The target is esterase YqiA from Marinagarivorans.

Target sequence: MPSILYLHGFLSSPESTKARVTKQWVASHYPSWQYYCPQLSSYPQAASQALTEFYQSIDEPPYVIGSSLGGFWAAWCVEQFGGKAVLVNPAVAPHTRFQHFVGQPLKSYYSEDTYTLREKDLSVLAECDFVQHTNPEAYWVMLQSGDETLDYRMALKRYQASNILLEEGGSHSFDGYEAHLPAIMDFFSKT

Starting minibinder: SRAELLYYYFRNGLDESSYRAAKKIIPTFSSDELVEFLREFYEANRKDPAKARQSVAWAIEMMGSGSLPVAELLEERAGGLFAGFNFGLLLFAF

Predicted structure:
């Protein structure tokens, strides 16, 4: 059976509004599909290990949707295990941005979980950052130029050979995300 | 009132209909109004600080394009109330 793997952002959870709306929409429109949204650790090695274990537990690779740092992990999943991914305002080279927060205790927005990143955590992120992609056609990258958090031009450059949707304006949350879900499912269904 | 409705939706969790209703209401708030709502929601739920942080994350994500002024004003006026909230890291939560 086909499945969706939704990957949430840093310090986030399956409780974010995009994760929740994706789950609800898929359940309503594709009730025979499986939906997975694991709670990812903010520690990169734990996140990559959990994703590896997830892929080992399933017979067919899922279709992946990733937002922000989850977009970074979605690209990592596709490069490691194959398949297709839709990337929503994805992070590119996040280890360079996270340098500012090494040693700083950080708290989840959705729980009492706390994280303190070390230099070795950034090294793991850097090792997981693919500058070139085996199959650019496997990616659809959705960007909004109004993204107040990430410079969308970094993703434009990184994914220039892939499928790109760039909307003028919007936000890092991706204004109007739910309206794109039919097109996301069409992308996944293409051979 | 829209504040009373939003409070009800957030307090009871966001099921599909509550999510859609909250998403229509939140952009009608000024930054001042939404910051005051979030302060009041925190005070009513102070025994569960994760719920208060969750409400901020939900409101900011639903506000979309208008989110930056709200986040800045919330940090300025109520940052101590939301201990551990890091606006520089919001980019990776959504």
């Amino acid at each position: 059976m086909p499945s969706i793997l939704y990957l949430h952002g840093f310090l986030s959870s399956p409780e974010s509004t995009k994760a929740r709306v994706t789950k609800q929409w898929v359940a309503s429109h594709y009730p025979s599909w499986q939906y997975y949204c694991p709670q990812l650790s903010s520690y990169p090695q734990a996140a990559s290990q959990a994703l590896t274990e997830f892929y080992q537990s399933i017979d067919e690779p899922p279709y992946v949707i990733g937002s922000s740092l989850g977009g970074f992990w979605a690209a990592w999943c596709v490069e490691q295990f194959g398949g297709k991914a839709v990337l929503v305002n994805p992070a590119v080279a996040p280890h360079t941005r996270f340098q500012h927060f090494v040693g700083q205790p950080l708290k989840s927005y959705y729980s009492e979980d706390t994280y303190t990143l070390r230099e070795k955590d950034l090294s793991v992120l850097a090792e997981c950052d693919f500058v070139q992609h085996t199959n650019p056609e496997a990616y659809w990258v959705m960007l909004q130029s109004g993204d107040e958090t990430l410079d969308y031009r970094m993703a434009l450059k990184r994914y220039q050979a892939s499928n790109i949707l760039l909307e003028e304006g919007g936000s890092h949350s991706f204004d109007g995300y739910e309206a794109h879900l039919p097109a996301i499912m069409d992308f996944f269904s293409k051979t | 009132s829209r504040a009373e409705l939003l409070y009800y939706y957030f307090r009871n969790g966001l099921d599909e209909s509550s999510y859609r209703a909250a998403k229509k209401i939140i952009p009608t708030f000024s930054s001042d109004e939404l910051v005051e709502f979030l302060r009041e929601f925190y005070e009513a739920n102070r025994k569960d600080p994760a719920k208060a942080r969750q409400s901020v994350a939900w409101a900011i994500e639903m506000m979309g394009s208008g989110s930056l002024p709200v986040a800045e004003l919330l940090e300025e006026r109520a940052g101590g109330l939301f201990a551990g909230f890091n606006f520089g890291l919001l980019l990776f939560a959504f």

Nothing here was measured: the structures and all effects on binding are computed predictions.

## Step 1: E16K/I60F/F85Y/F94I

In the starting binder, Glu16 lies against target Gln24, Ile60 grazes target Ser173, and Phe85 rests on target Tyr109. The backbone of Phe94 hydrogen-bonds to target Lys18 and Ser67.

The combination is predicted to bind worse, so the start remains the working design. Lys16 finds target Ser28, while Phe60 and Tyr85 make no lasting contact. Ile94 touches target Ser173 and keeps the bond to Lys18 but loses the one to Ser67. No single mutation can be blamed.

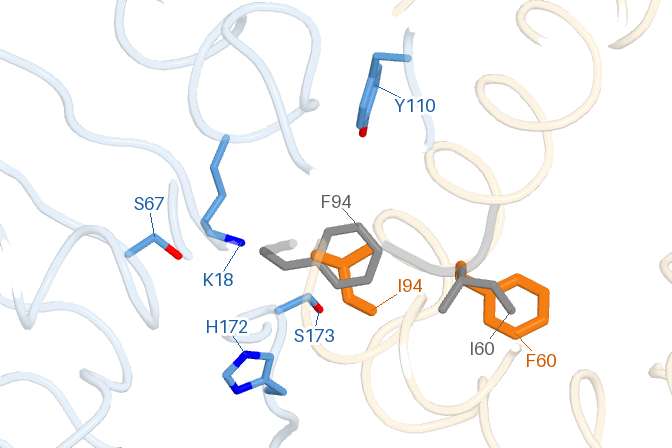
F94I and I60F near target Lys18, Ser67 and Ser173, with old side chains gray, new ones orange and target residues blue. The close-ups each come from a single predicted structure, whose polar contacts are dashed; the text counts only contacts that most of the models share.

## Step 2: R20N/P49N/F85A/F87R

Binder Arg20 forms a salt bridge with target Glu178, Pro49 brushes target Glu112, and Phe85 sits on target Tyr109. Phe87 has no regular partner on the target.

The calculation strongly disfavors this set, and it is dropped. No reliable binding mode emerges, so there are no new contacts to interpret. Removing two aromatic rings and a proline together might unsettle the binder itself.

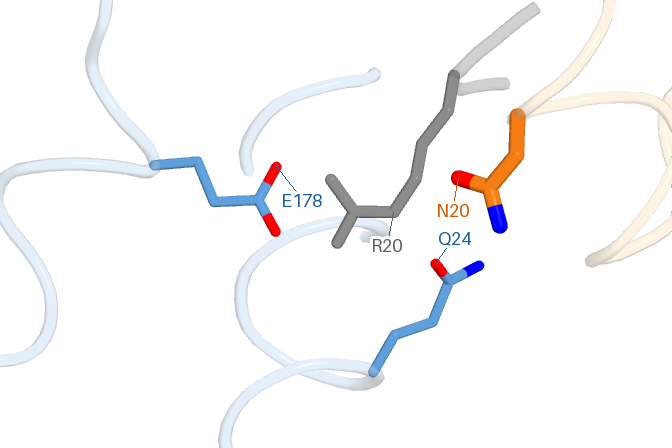
R20N beside target Gln24 and Glu178.

## Step 3: M62S

Met62, on the binder's fourth helix, leans against target Thr17.

Serine here is expected to hurt, and methionine stays. Ser62 no longer holds contact with the target, and neighboring binder Glu61 loses hydrogen bonds to target Lys18 and Ser173. The long, nonpolar methionine probably both covers Thr17 and steadies this part of the helix.

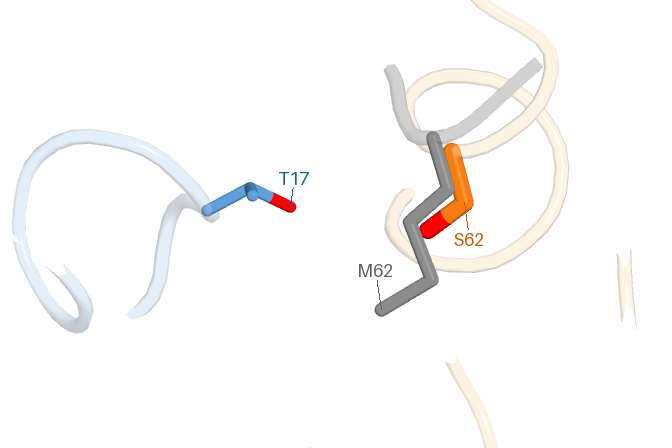
M62S next to target Thr17.

## Step 4: P49R/G64Y/F85Y/L90V

Binder Pro49 only skims target Glu112, as loop residue Gly64 does target Glu148, Ser171 and Asp175. Binder Phe85 and Leu90 both lie against target Tyr109.

This variant is predicted to bind far worse and is set aside. The model cannot place it with confidence. A tyrosine may be too bulky for the glycine's position, though any of the four changes could contribute.

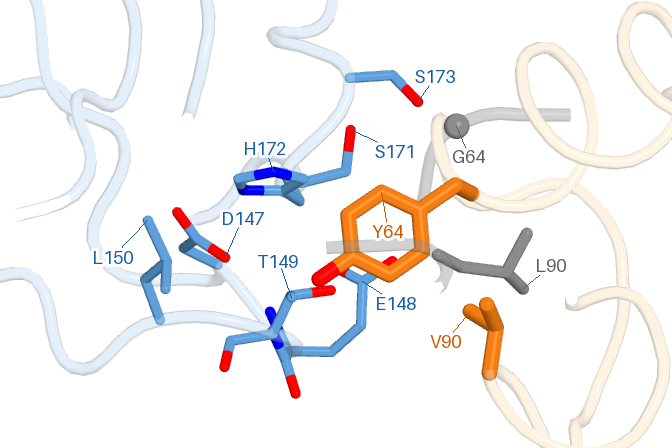
G64Y and L90V, overlaid on the earlier design's pose, near target Glu148, Ser171 and His172.

## Step 5: E61M

Glu61, on the binder's fourth helix, hydrogen-bonds to the backbone of target Thr17 and Lys18 and to the Thr17 side chain. It also forms a salt bridge with Lys18, and its own backbone bonds to target Ser173.

Methionine is expected to hurt badly, so glutamate is retained. This one change leaves no credible docked arrangement. The carboxylate seems to be an anchor, accepting backbone hydrogen bonds while pairing with a lysine, and methionine offers similar length without that chemistry.

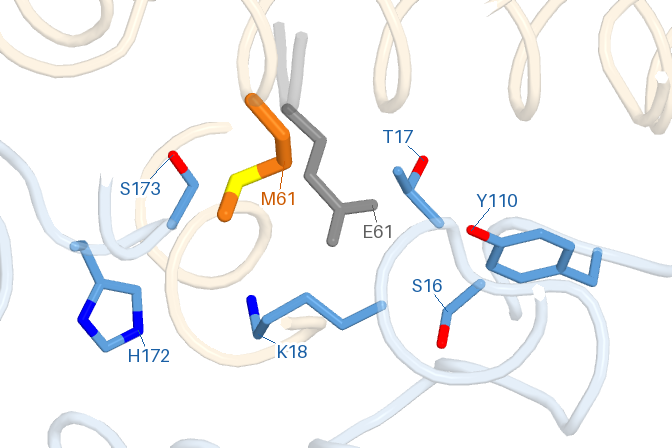
E61M among target Ser16, Thr17, Lys18 and Ser173.

## Step 6: A93G

Near the binder's C-terminus, Ala93 touches target Tyr109 and makes a backbone hydrogen bond to target Ser12.

Glycine is disfavored by the calculation and is not kept. Gly93 only brushes its surroundings, the Ser12 bond disappears, and binder Glu61 loses its salt bridge to target Lys18. The alanine methyl likely fills a small space and keeps the end of the helix ordered.

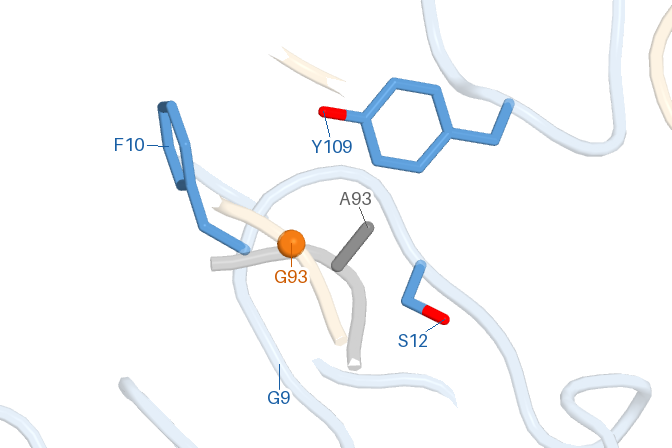
A93G with target Gly9, Phe10, Ser12 and Tyr109.

## Step 7: L89N

Leu89, on the binder's last helix, nestles among target Phe10, Leu11, Phe101 and Leu106.

Predicted binding is essentially unchanged, and the working design keeps leucine. Asn89 retains only Phe101 from that hydrophobic cluster but makes a backbone hydrogen bond to target Tyr109. That bond may offset the lost packing, although the contacts do not fully explain such tolerance.

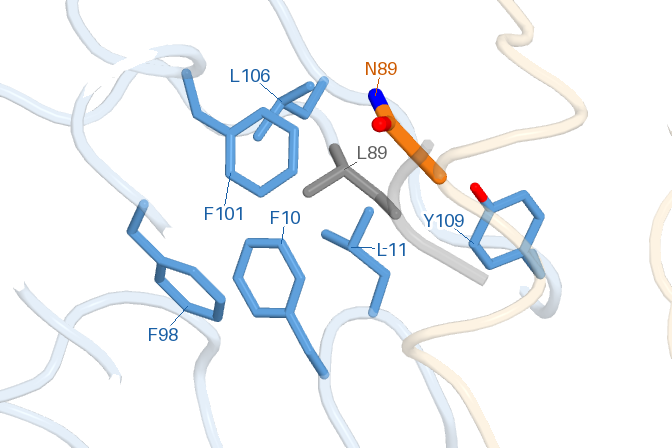
L89N facing target Phe10, Leu11, Phe101 and Leu106.

## Step 8: A50V

Ala50, early in the binder's fourth helix, touches target Ser111 and hydrogen-bonds through its backbone to target Glu112.

Valine is expected to help, and A50V enters the working design. Val50 presses against both Ser111 and Glu112, though the backbone bond is gone. Its two extra carbons probably give a closer fit to this target loop.

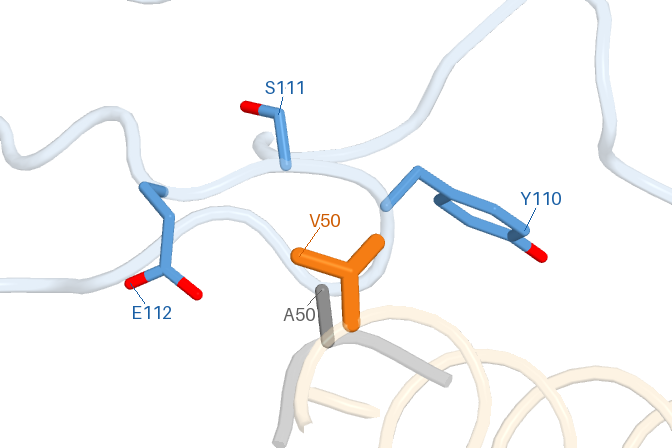
A50V against target Tyr110, Ser111 and Glu112.

## Step 9: D32E

Asp32 sits on the binder's third helix, away from the target.

The calculation sees little difference, so aspartate stays. Glu32 does not reach the target either, and keeping the same charge at a remote site presumably changes little.

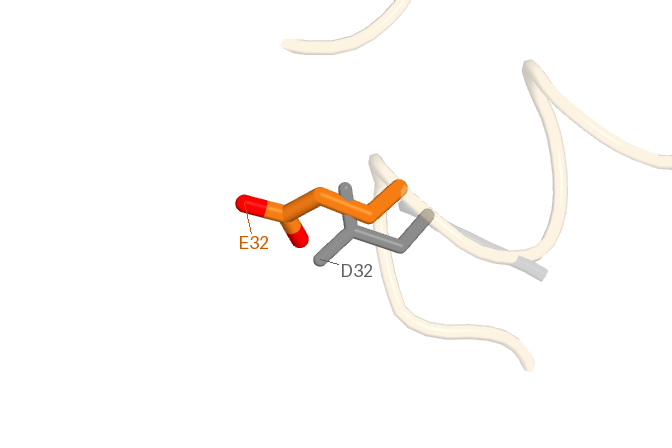
D32E, with no target residue close enough to draw.

## Step 10: S65G

Ser65, in a binder loop, hydrogen-bonds to target Asp175 through both its backbone and its hydroxyl.

The glycine variant is predicted to bind worse and is discarded. Gly65 merely grazes target Ser171 and Asp175, with both bonds lost. Serine likely suits this spot because it offers a carboxylate two donors, while glycine removes one and loosens the loop.

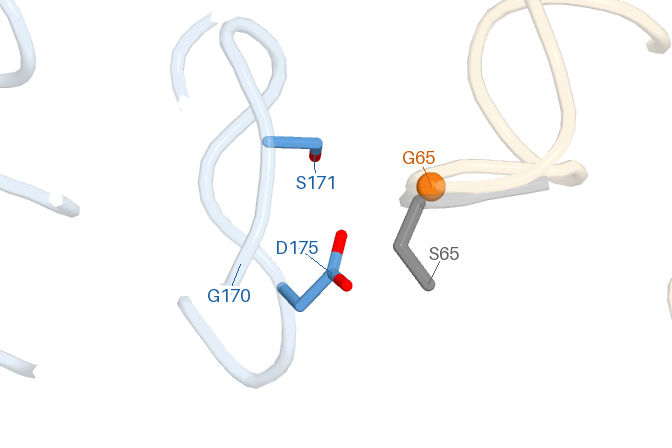
S65G near target Gly170, Ser171 and Asp175.

## Step 11: R20Y

Arg20, on the binder's second helix, pairs with target Glu178.

The calculation favors tyrosine, and R20Y joins A50V in the working design. Tyr20 gives up the salt bridge and lies against target Val21, while binder Leu68 gains contact with target Glu148. Covering a nonpolar side chain may be worth more here than an ion pair that competes with water. The salt bridge is dispensable, so its loss alone is unlikely to explain step 2.

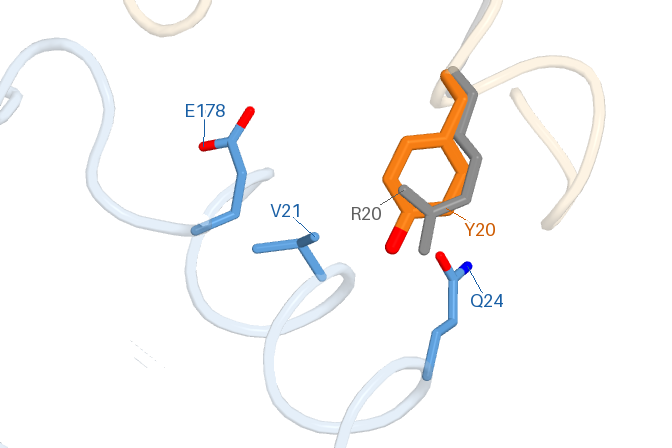
R20Y beside target Val21, Gln24 and Glu178.

## Step 12: A57H

Ala57, midway along the binder's fourth helix, rests against target Tyr110.

Histidine is expected to hurt, and alanine remains. His57 actually adds contacts, touching target Tyr109 and Tyr110 and hydrogen-bonding to the latter, but binder Phe94 loses its bond to target Lys18. The larger ring may shift the binder enough to spoil the fit elsewhere.

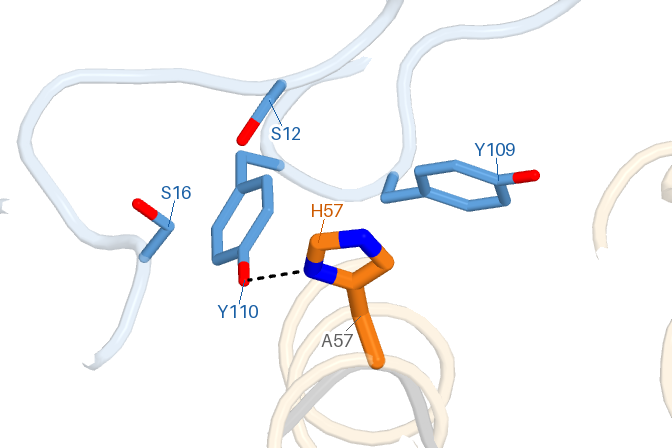
A57H with target Ser12, Ser16, Tyr109 and Tyr110.

## Step 13: Y19L/N86D/F92W/F94S

Binder Tyr19 covers target Thr17 and Val21, and the Asn86 backbone bonds to target Tyr109. Binder Phe92 sits among target Arg97, Phe98 and Thr149, with backbone bonds to target Phe10 and Ser68. Binder Phe94 touches target Ser173 and bonds to target Lys18 and Ser67.

Together these mutations are predicted to bind better, and all four pass into the working design. Leu19 contacts target Arg20 and Val21, while binder Lys23 takes over from Tyr20 against Val21. Asp86 adds a hydrogen bond to target Gln104. Trp92 extends its packing to target Ala91 and Leu150, and its backbone now bonds to target His172 instead. Ser94 keeps only the Lys18 bond. A better-filled pocket and an added polar contact are plausible reasons, but no mutation's share is isolated.

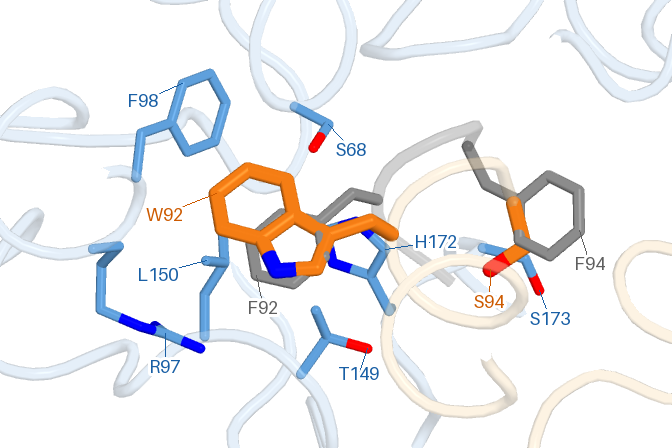
F92W and F94S near target Arg97, Phe98, Thr149, Leu150 and His172.

## Step 14: F85D

Phe85, in the loop before the binder's last helix, lies on target Tyr109.

The prediction hardly moves, and phenylalanine is kept. Asp85 makes no lasting target contact, and a few polar links elsewhere lapse. The ring appears to be peripheral, so its replacement alone is unlikely to account for steps 1, 2 and 4.

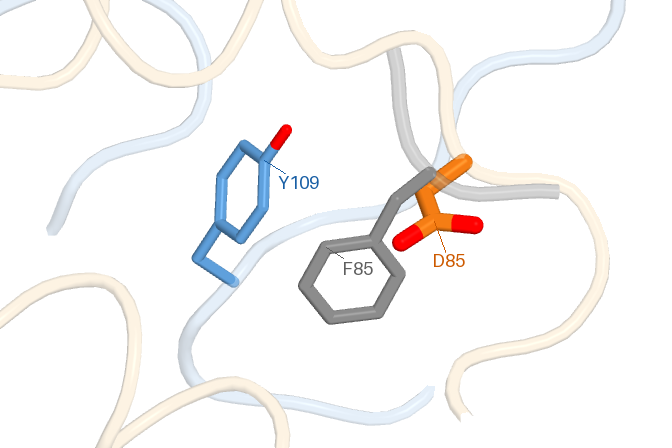
F85D next to target Tyr109.

## Step 15: D15W/E16S/L19E/L90M

Binder Asp15 skims target Arg20, Glu16 meets target Gln24, and Leu19 covers target Arg20 and Val21. Binder Leu90 lies against target Tyr109 and bonds to it through the backbone.

The set is heavily disfavored by the calculation, leaving the working design as it is. No dependable complex is predicted. Putting a charge against target Val21 could be costly, but the other three mutations are also suspects.

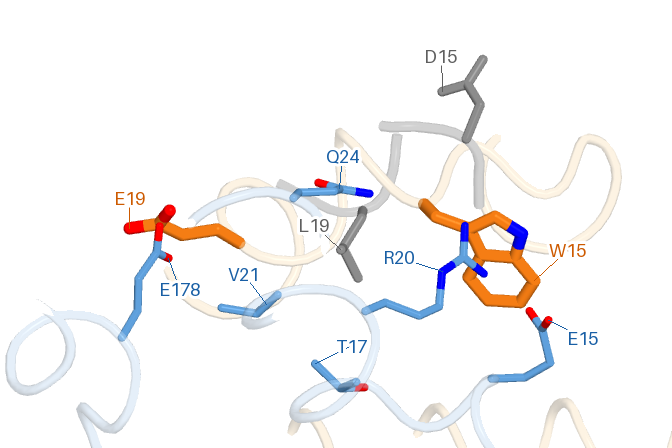
L19E and D15W, overlaid on the earlier design's pose, near target Thr17, Arg20, Val21 and Gln24.

## Step 16: E16Q/P49M/L89E/L90I

Binder Glu16 touches target Gln24, and Pro49 grazes target Glu112. Binder Leu89 occupies the cluster of target Phe10, Leu11, Phe101 and Leu106, with Leu90 alongside on target Tyr109.

This variant is predicted to bind much worse and is not adopted. Its placement is too uncertain to read contacts from. The cluster tolerated neutral asparagine but may not accept a buried charge. Every variant altering Pro49 or Leu90 also fares very poorly, though neither is changed alone.

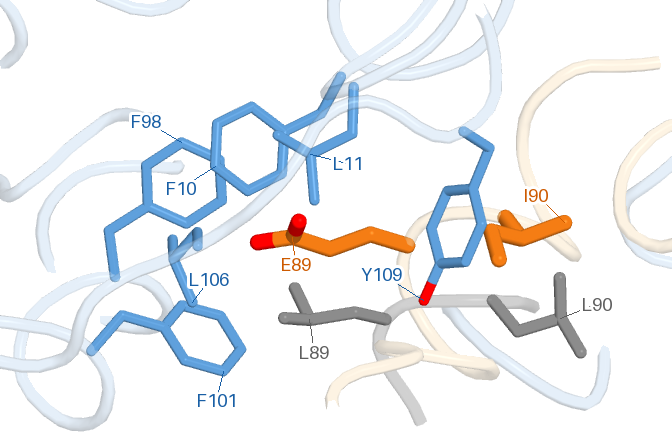
L89E and L90I, overlaid on the earlier design's pose, by target Phe10, Leu11, Phe101, Leu106 and Tyr109.

## What the predictions favor

The best design comes from step 13 and carries Y19L/R20Y/A50V/N86D/F92W/F94S. It is predicted to bind far better than the start, with a confidently modelled interface.

Final sequence: SRAELLYYYFRNGLDESSLYAAKKIIPTFSSDELVEFLREFYEANRKDPVKARQSVAWAIEMMGSGSLPVAELLEERAGGLFAGFDFGLLLWAS

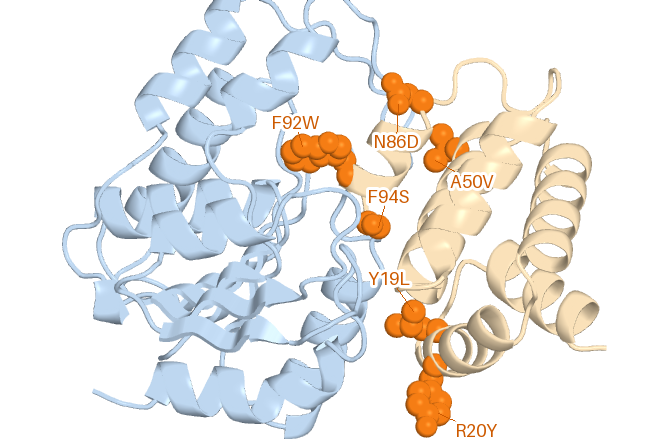
The final complex, with the target pale blue, the binder pale orange and side chains that differ from the start as orange spheres.

The predictions favor a binder with precise polar anchors: a carboxylate at position 61 for target Thr17 and Lys18, and a serine at 65 for target Asp175. Binder Met62 supplies nonpolar cover beside the first anchor.

Along the target loop from Tyr109 to Glu112, compact nonpolar side chains do well, with valine at binder position 50 and alanine at 57 and 93. Binder Arg53 and Gln54 also hydrogen-bond to this loop, though neither was varied.

At binder position 20, tyrosine is preferred to arginine. Leu19 against target Val21, Asp86 toward target Gln104, Trp92 in the pocket by target Phe98 and Leu150, and Ser94 are supported only as a group. Binder positions 32, 85 and 89 tolerate the single substitutions tried.

The calculations argue against removing the polar anchors, trimming binder Met62 or Ala93, or crowding position 57 to gain contacts. More tentatively, they caution against acidic side chains at 19 or 89, bulk at 64, and replacing Pro49 or Leu90.